# Fitting a minibinder to a methyltransferase's sheet and loops

The binder covers a stretch of β-sheet, a strand at its edge and the neighboring loops on its target, 2-polyprenyl-6-hydroxyphenyl methylase/3-demethylubiquinone-9 3-methyltransferase from Pseudomonadota. This surface mixes hydrophobic patches with scattered acidic side chains.

Target sequence: MNIAKNTICLWYDDDAEGAARFYAETFPDSSVGAINLAPGDYPSGKEGDVITVEFTVMGVACIGLNGGPDFQHNEAFSFQVATEDQEETDRYWNAIIGNGGQESECGWCKDKWGHFLADYASGPHQRL

Starting 63-residue minibinder: SYRPMNLRSARQAAGIIRGPLAYTQMMLREARGDRRASREYRRIIATLRRALAVLERGIARLQ

Structure prediction before any mutation:
Amino acid sequence: MNIAKNTICLWYDDDAEGAARFYAETFPDSSVGAINLAPGDYPSGKEGDVITVEFTVMGVACIGLNGGPDFQHNEAFSFQVATEDQEETDRYWNAIIGNGGQESECGWCKDKWGHFLADYASGPHQRL
Amino acid sequence: SYRPMNLRSARQAAGIIRGPLAYTQMMLREARGDRRASREYRRIIATLRRALAVLERGIARLQ
């Protein structure tokens, strides 16, 4: 059992599981761990619904909380993804955009769930 | 690997909620006089308190 000293919390409306599975399928050293079910009814769900998901993104421990729609991710936090070449950069970029993500300026994009990512090998060429 | 929350995961989820709850309570105090913002912050606080209460009851049962 790995107990991480640092775990990144990511707020989701209701689809932390979908996000975790997407990252596990897209990025190396990524996996879905425990999928935790709510112990009672709460505003965004019922007892037995998925409320948190433990997962790893490229070796970084994360937890997704299905906390409802009141908080959204923004540009203040991003994953900086180091890649070895342009093919790897394009592969991740195309996976994100092809799964409902959106391009942004300077080599940044956000995924379907609103989390910002930038690849490192091509880096943002024009930062604001 | 779906499971009912255990004590660790329930405490972790409750902790994640406490920060935004405290922040939103601060925002409500600072929004005094802004009726629209205050109504929205009170709604958010109520939502977070209800979720936290469910998790805290779960923690109590697991201890």

A short binder strand pairs with the target's backbone at I35 and L37. The binder's first helix lies over target C9, W11, I63 and L65, while its second meets the target loops carrying P39 to P43, D70 and F71.

All structures and binding outcomes here are computer predictions, not measurements. Each design is built from and compared with the baseline, meaning the best design so far. Substitutions always refer to the binder.

## The paired strand and the helices beside it

Q: What happens with M5T + A51V, in the loop after the binder's strand and in its second helix?

A: Predicted binding is much weaker, so the starting design stays. Binder M5 lies against target N36, P39 and I51, while binder A51 only grazes target Y42 and P43. A short, branched threonine may lack methionine's reach, but the variant cannot be placed reliably on the target, and either substitution could be responsible.

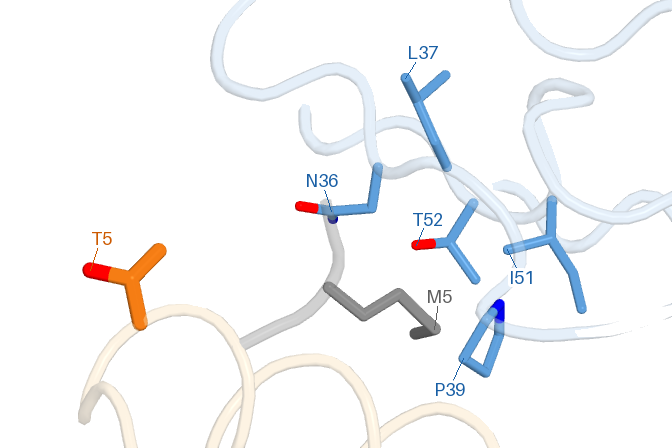
M5T laid onto the earlier design's pose, with the old side chain gray, the new one orange and target N36, L37, P39 and I51 blue. Each close-up shows one of several predicted models, with close polar atoms joined by dashes; the text counts only contacts that most of the models share.

Q: How does the strand respond to Y2N + R3A?

A: The pair is computed to be strongly unfavorable and is dropped. In the baseline, binder Y2 hydrogen-bonds to target E17 and covers target I35, L37 and V50. Binder R3 hydrogen-bonds to target N36 and forms a salt bridge with target E54. No dependable complex emerges for the variant, plausibly because the smaller side chains give up both nonpolar cover and charge pairing.

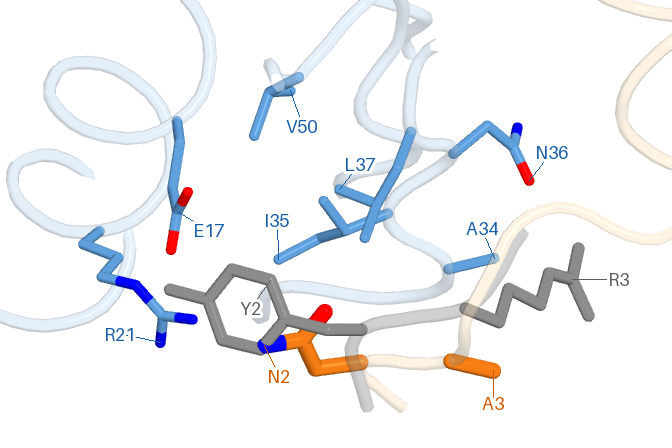
Y2N + R3A beside target E17, I35, N36, L37 and V50.

Q: What does A51F do on its own in the second helix?

A: It is predicted to improve binding and enters the baseline. Where alanine hardly reaches the target, phenylalanine nestles against target Y42, P43, I51, L65 and G67. Binder R8 also gains contact with target I3. The ring appears to fill a largely hydrophobic hollow between loop and sheet.

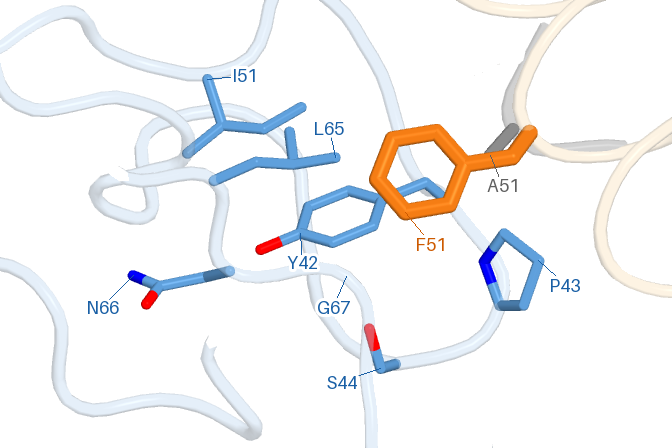
A51F among target Y42, P43, I51, L65 and G67.

Q: What about P4Y + L62Q, in the strand and at the end of the second helix?

A: Predicted binding is essentially unchanged, and the baseline stays. Proline only brushes target L37, whereas tyrosine rests on target L37, A38 and G48. Binder position 62 makes no lasting contact either way, and binder F51 loses target L65. New contacts alone do not guarantee a better prediction.

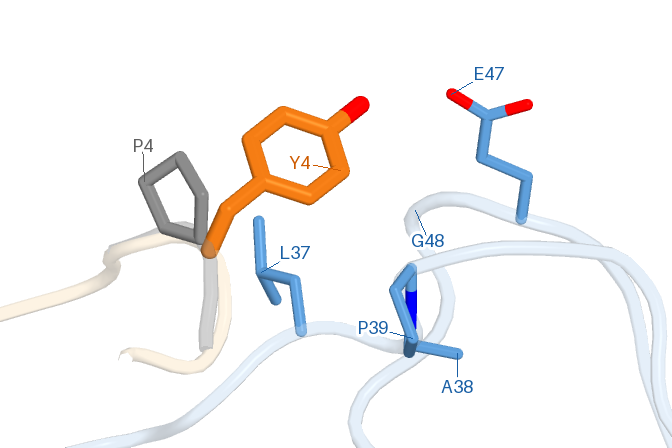
P4Y near target L37, A38 and G48.

Q: How does M5H + I16Y fare, changing the loop and the first helix?

A: It is expected to reduce affinity sharply and is discarded. Baseline I16 sits on target C9, W11, I63 and L65. Tyrosine may be too bulky there, or histidine too polar for methionine's place by target P39 and I51. Without a trustworthy bound structure, both remain guesses.

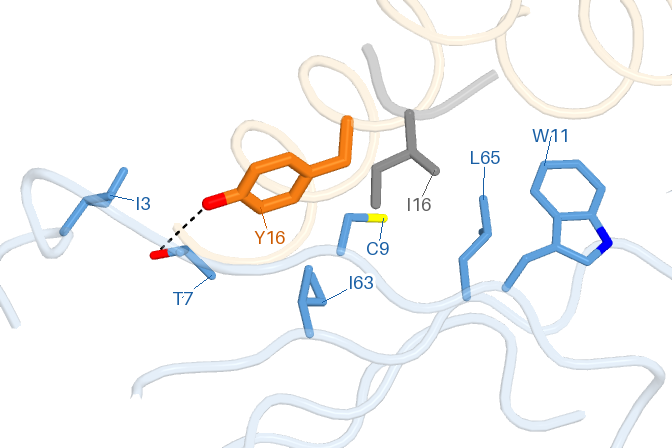
I16Y over target C9, W11, I63 and L65.

Q: What follows from R50D + R61H, which replaces two arginines in the second helix?

A: The change is computed to be roughly neutral and is not adopted. Aspartate keeps arginine's contact with target P43, while histidine gives up a marginal touch on target P39. Elsewhere, binder M5 gains packing with target L37, and binder I16 and F51 lose target W11 and L65, respectively. Neither arginine has a salt bridge to the target, which may explain the tolerance.

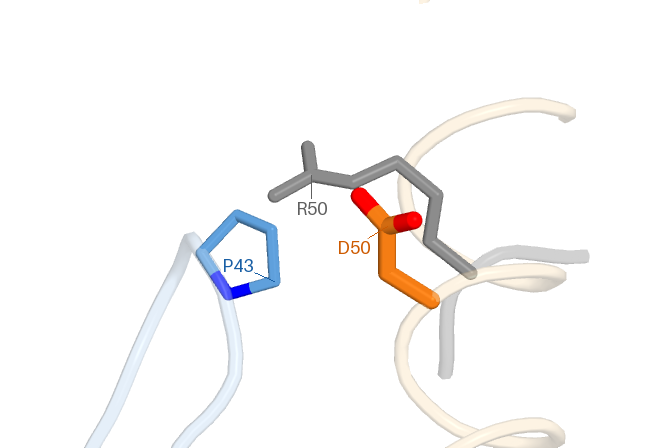
R50D next to target P43.

Q: What is the effect of R3F + L48F, placing phenylalanines in the strand and second helix?

A: Predicted binding falls steeply, and the baseline holds. Phenylalanine cannot reproduce binder R3's salt bridge with target E54, and it may crowd the spot where binder L48 meets target W11 and F71. The variant's placement is too uncertain to separate these explanations.

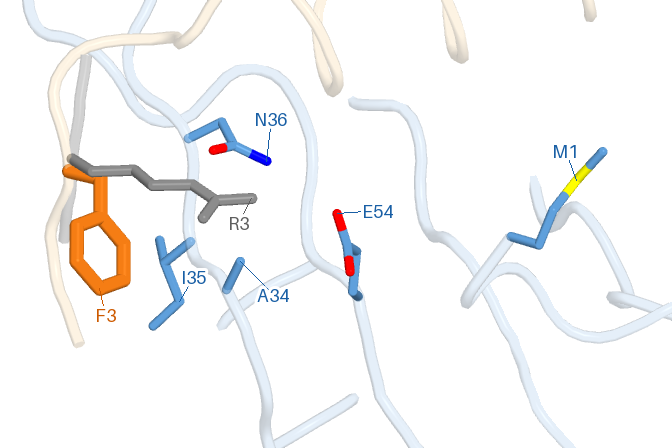
R3F beside target A34, I35, N36 and E54.

Q: And L55Y alone, farther along the second helix?

A: This is predicted to impair binding severely, so leucine stays. Binder L55 leans on target P39, and with tyrosine no convincing bound arrangement is found. Here a single substitution is responsible, perhaps because the space cannot take a longer, rigid side chain with a polar tip.

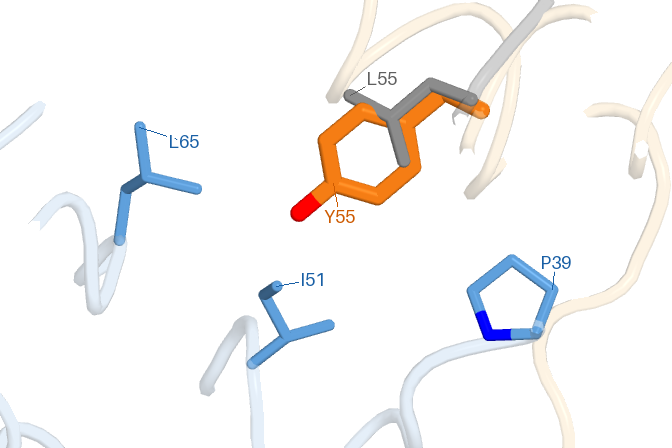
L55Y near target P39, I51 and L65.

Q: Where does Y2H + S9F lead, in the strand and first helix?

A: It is computed to be highly unfavorable and is set aside. Histidine may not match tyrosine's reach to target E17 or its cover of target I35 and L37. Binder S9 just skims target N36 and E54, a polar site that may not accommodate phenylalanine. There is no reliable complex to check either idea against.

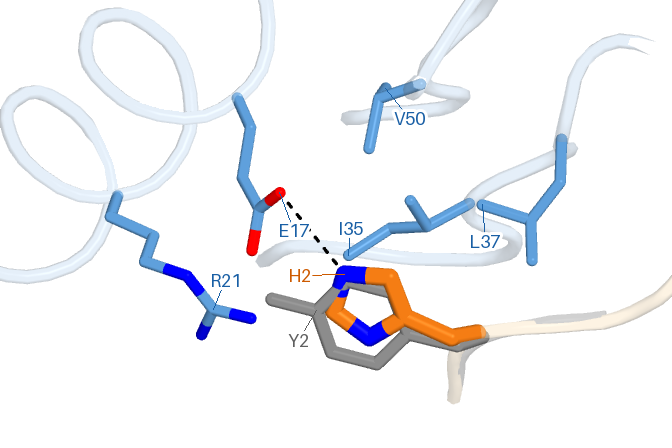
Y2H beside target E17, I35, L37 and V50.

Q: How do the adjacent strand substitutions R3V + P4L turn out?

A: Predicted binding is weaker, and neither is kept. Valine preserves the backbone hydrogen bonds to target I35 and L37, but loses the hydrogen bond to target N36 and the salt bridge to target E54. Leucine scarcely reaches target L37 and A38, and binder F51 loses target L65. Strand pairing survives, which suggests that the side chains contribute something beyond it.

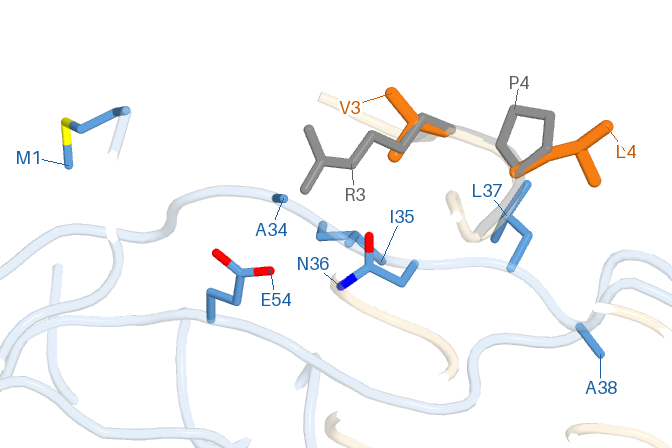
R3V + P4L along target A34 to A38, with target E54 also drawn.

## The proline-bearing loop and the aromatic patch

Q: What happens when P4Y returns with a second-helix partner, as P4Y + V54F?

A: The pair is expected to enhance affinity and becomes part of the baseline. Binder Y4 spreads over target L37, A38 and P39 and hydrogen-bonds to target E47. Binder F54 meets target P39, G40 and Y42, as valine does, but offers a broader face. The gain comes although binder Y2, T47 and F51 lose target V50, P43 and G67, respectively. The two rings may brace the target loop together, though neither is tested alone.

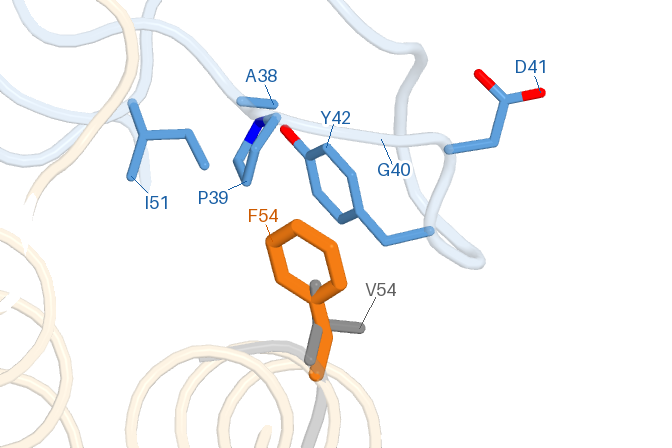
V54F against target P39, G40, D41 and Y42.

Q: What comes of P20K + G58A, one substitution in each helix?

A: Predicted binding is stronger, and both carry forward. Lysine lies on target W11 and F71 just as proline does, and alanine adds only a glancing touch on target P39. Binder I17 gains target W11, and binder T47 and F51 gain target P43, while binder Y4 and M5 lose target E47 and N36, respectively. Lysine and alanine generally suit helices better than proline and glycine, so steadier helices are a possible reason for the pair's gain.

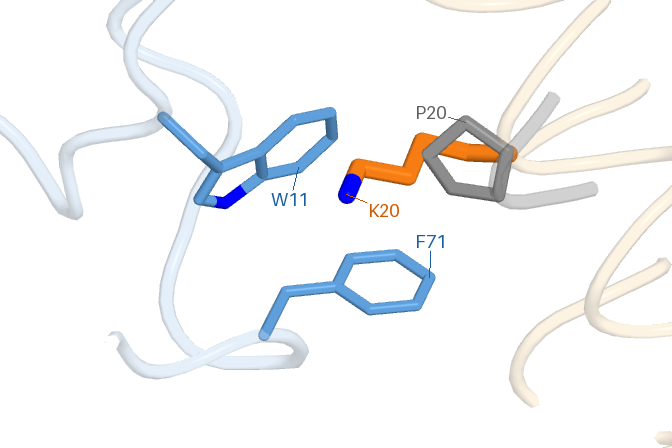
P20K beside target W11 and F71.

Q: How does Y23H in the first helix affect the prediction?

A: Expected affinity stays about level, and tyrosine is retained. Binder Y23 only brushes target F71, and histidine makes no persistent contact. This position seems to lie at the fringe of the interface.

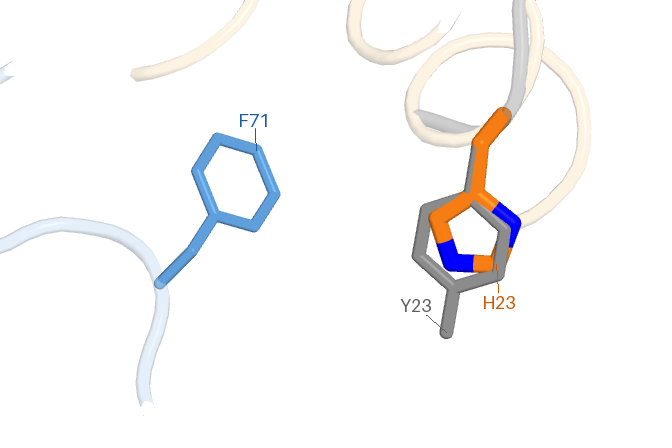
Y23H near target F71.

## The strand's side chains and the sheet face

Q: What does Y4M + S9L do to the strand and first helix?

A: It is predicted to impair binding greatly and is rejected. Methionine keeps target L37 and P39 but loses target A38. Leucine presses on target N36 and E54, which serine only skims, and binder I17 loses target L65. A greasy side chain beside binder R3's polar partners could be costly, although these modest contact changes do not fully explain so large a drop.

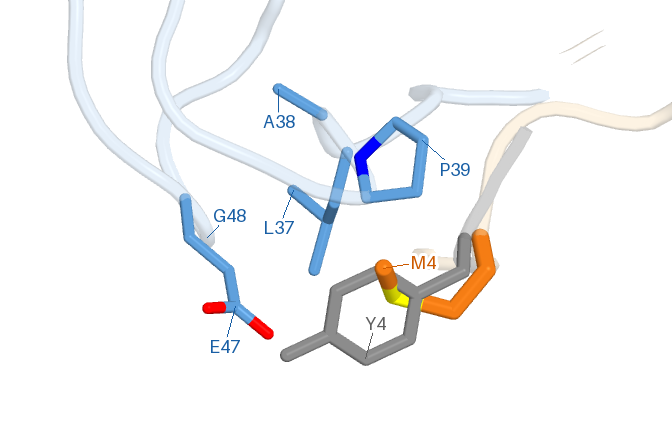
Y4M beside target L37, A38 and P39.

Q: How about Y2V + I16R, also in the strand and first helix?

A: This design is computed to be unfavorable, leaving the baseline in place. Valine still touches target I35 and L37 but loses tyrosine's hydrogen bond and packing with target E17. Arginine retains isoleucine's contacts with target C9, W11 and L65, while binder I17 loses target L65. The cost may come from the missing hydrogen bond, from a charge on a hydrophobic patch, or from both.

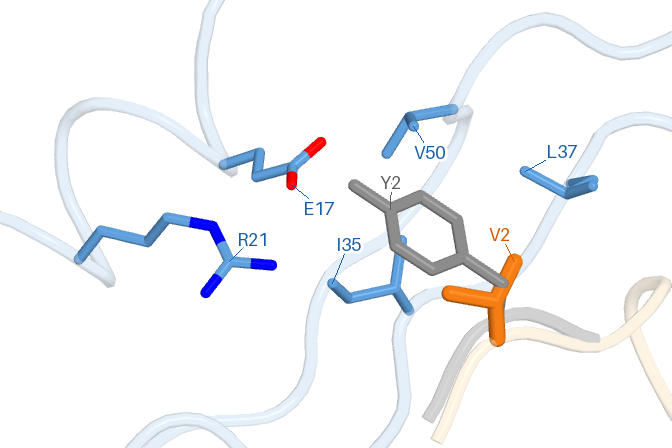
Y2V near target E17, I35 and L37.

Q: What results from Y4F + I17Q, removing a strand hydroxyl and adding an amide to the first helix?

A: The combination is expected to reduce affinity and is not kept. Phenylalanine maintains target L37, A38 and P39 and adds target E47, but glutamine barely reaches target W11 and L65, where isoleucine packs. Among other shifts, binder M5 and S9 gain target N36, while binder F51 loses target P43 and G67. Looser hydrophobic packing by the helices is a plausible cause, though I17Q is not isolated.

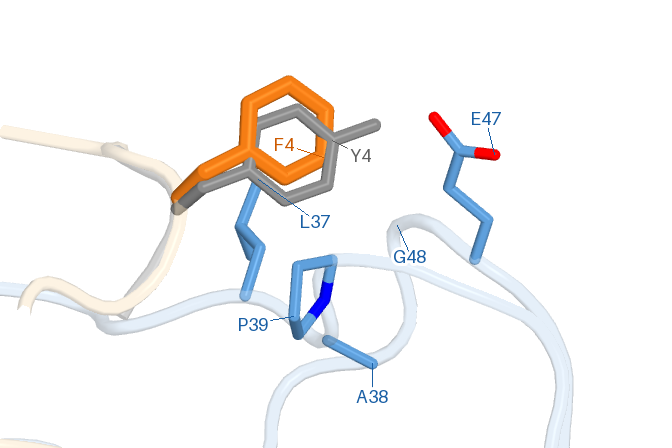
Y4F alongside target L37, A38, P39 and E47.

Q: How does Y4I + F54Y, in the strand and second helix, compare?

A: Predicted binding is weaker, so the baseline stands. Isoleucine retains only target P39 from tyrosine's footprint. Binder Y54 hydrogen-bonds to the backbone of target G40 but no longer packs against target G40 or D41. Other contacts rearrange: binder S1 gains a backbone hydrogen bond to target G33, binder M5 loses target P39, and binder T47 and F51 lose target P43. The new hydrogen bonds apparently do not repay the lost packing.

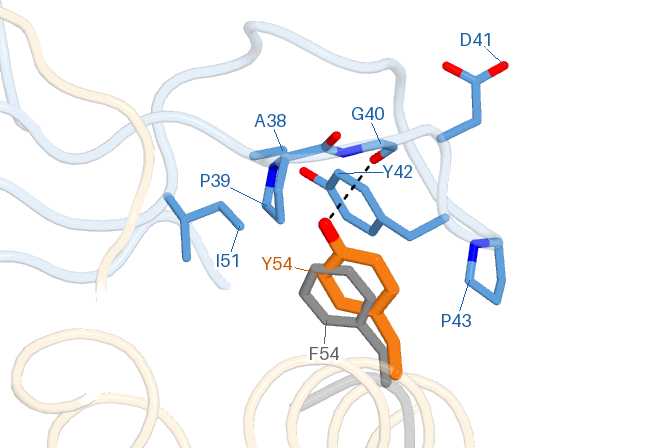
F54Y against target P39, G40, D41 and Y42.

## The whole interface

The best design overall carries P4Y + P20K + A51F + V54F + G58A. Its predicted binding is far stronger than the starting design's, and its interface is modelled with confidence.

Final sequence: SYRYMNLRSARQAAGIIRGKLAYTQMMLREARGDRRASREYRRIIATLRRFLAFLERAIARLQ

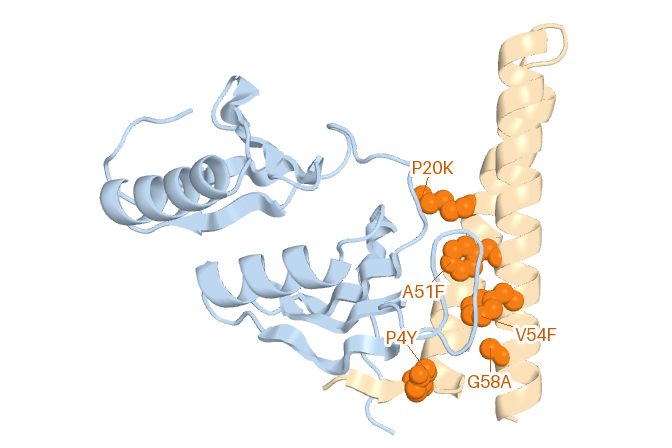
The final complex, with the target pale blue, the binder pale orange and side chains that differ from the start as orange spheres.

Along the target's edge strand, the predictions favor a binder strand paired with target I35 and L37. It carries tyrosine at position 2 for target E17, arginine at 3 for target N36 and E54, and an aromatic ring at 4 over target L37 to P39. Methionine follows at 5, reaching target P39 and I51.

On the helices, the clearest preference is phenylalanine at binder 51, against target Y42, P43, I51 and G67. The favored designs add phenylalanine at binder 54 on the target's P39 to Y42 loop, and keep aliphatic residues at binder 16, 17 and 48 over the patch around target W11, L65 and F71. Helix-friendly residues at binder 20 and 58 are favored as a pair, while binder 23, 50, 61 and 62 tolerate the changes tried.

The predictions argue directly against tyrosine at binder 55. Less certainly, because the evidence comes from paired substitutions, they disfavor replacing binder Y2, R3 or M5, putting bulky hydrophobic residues at binder 9, and bringing polar or charged groups to binder 16 and 17.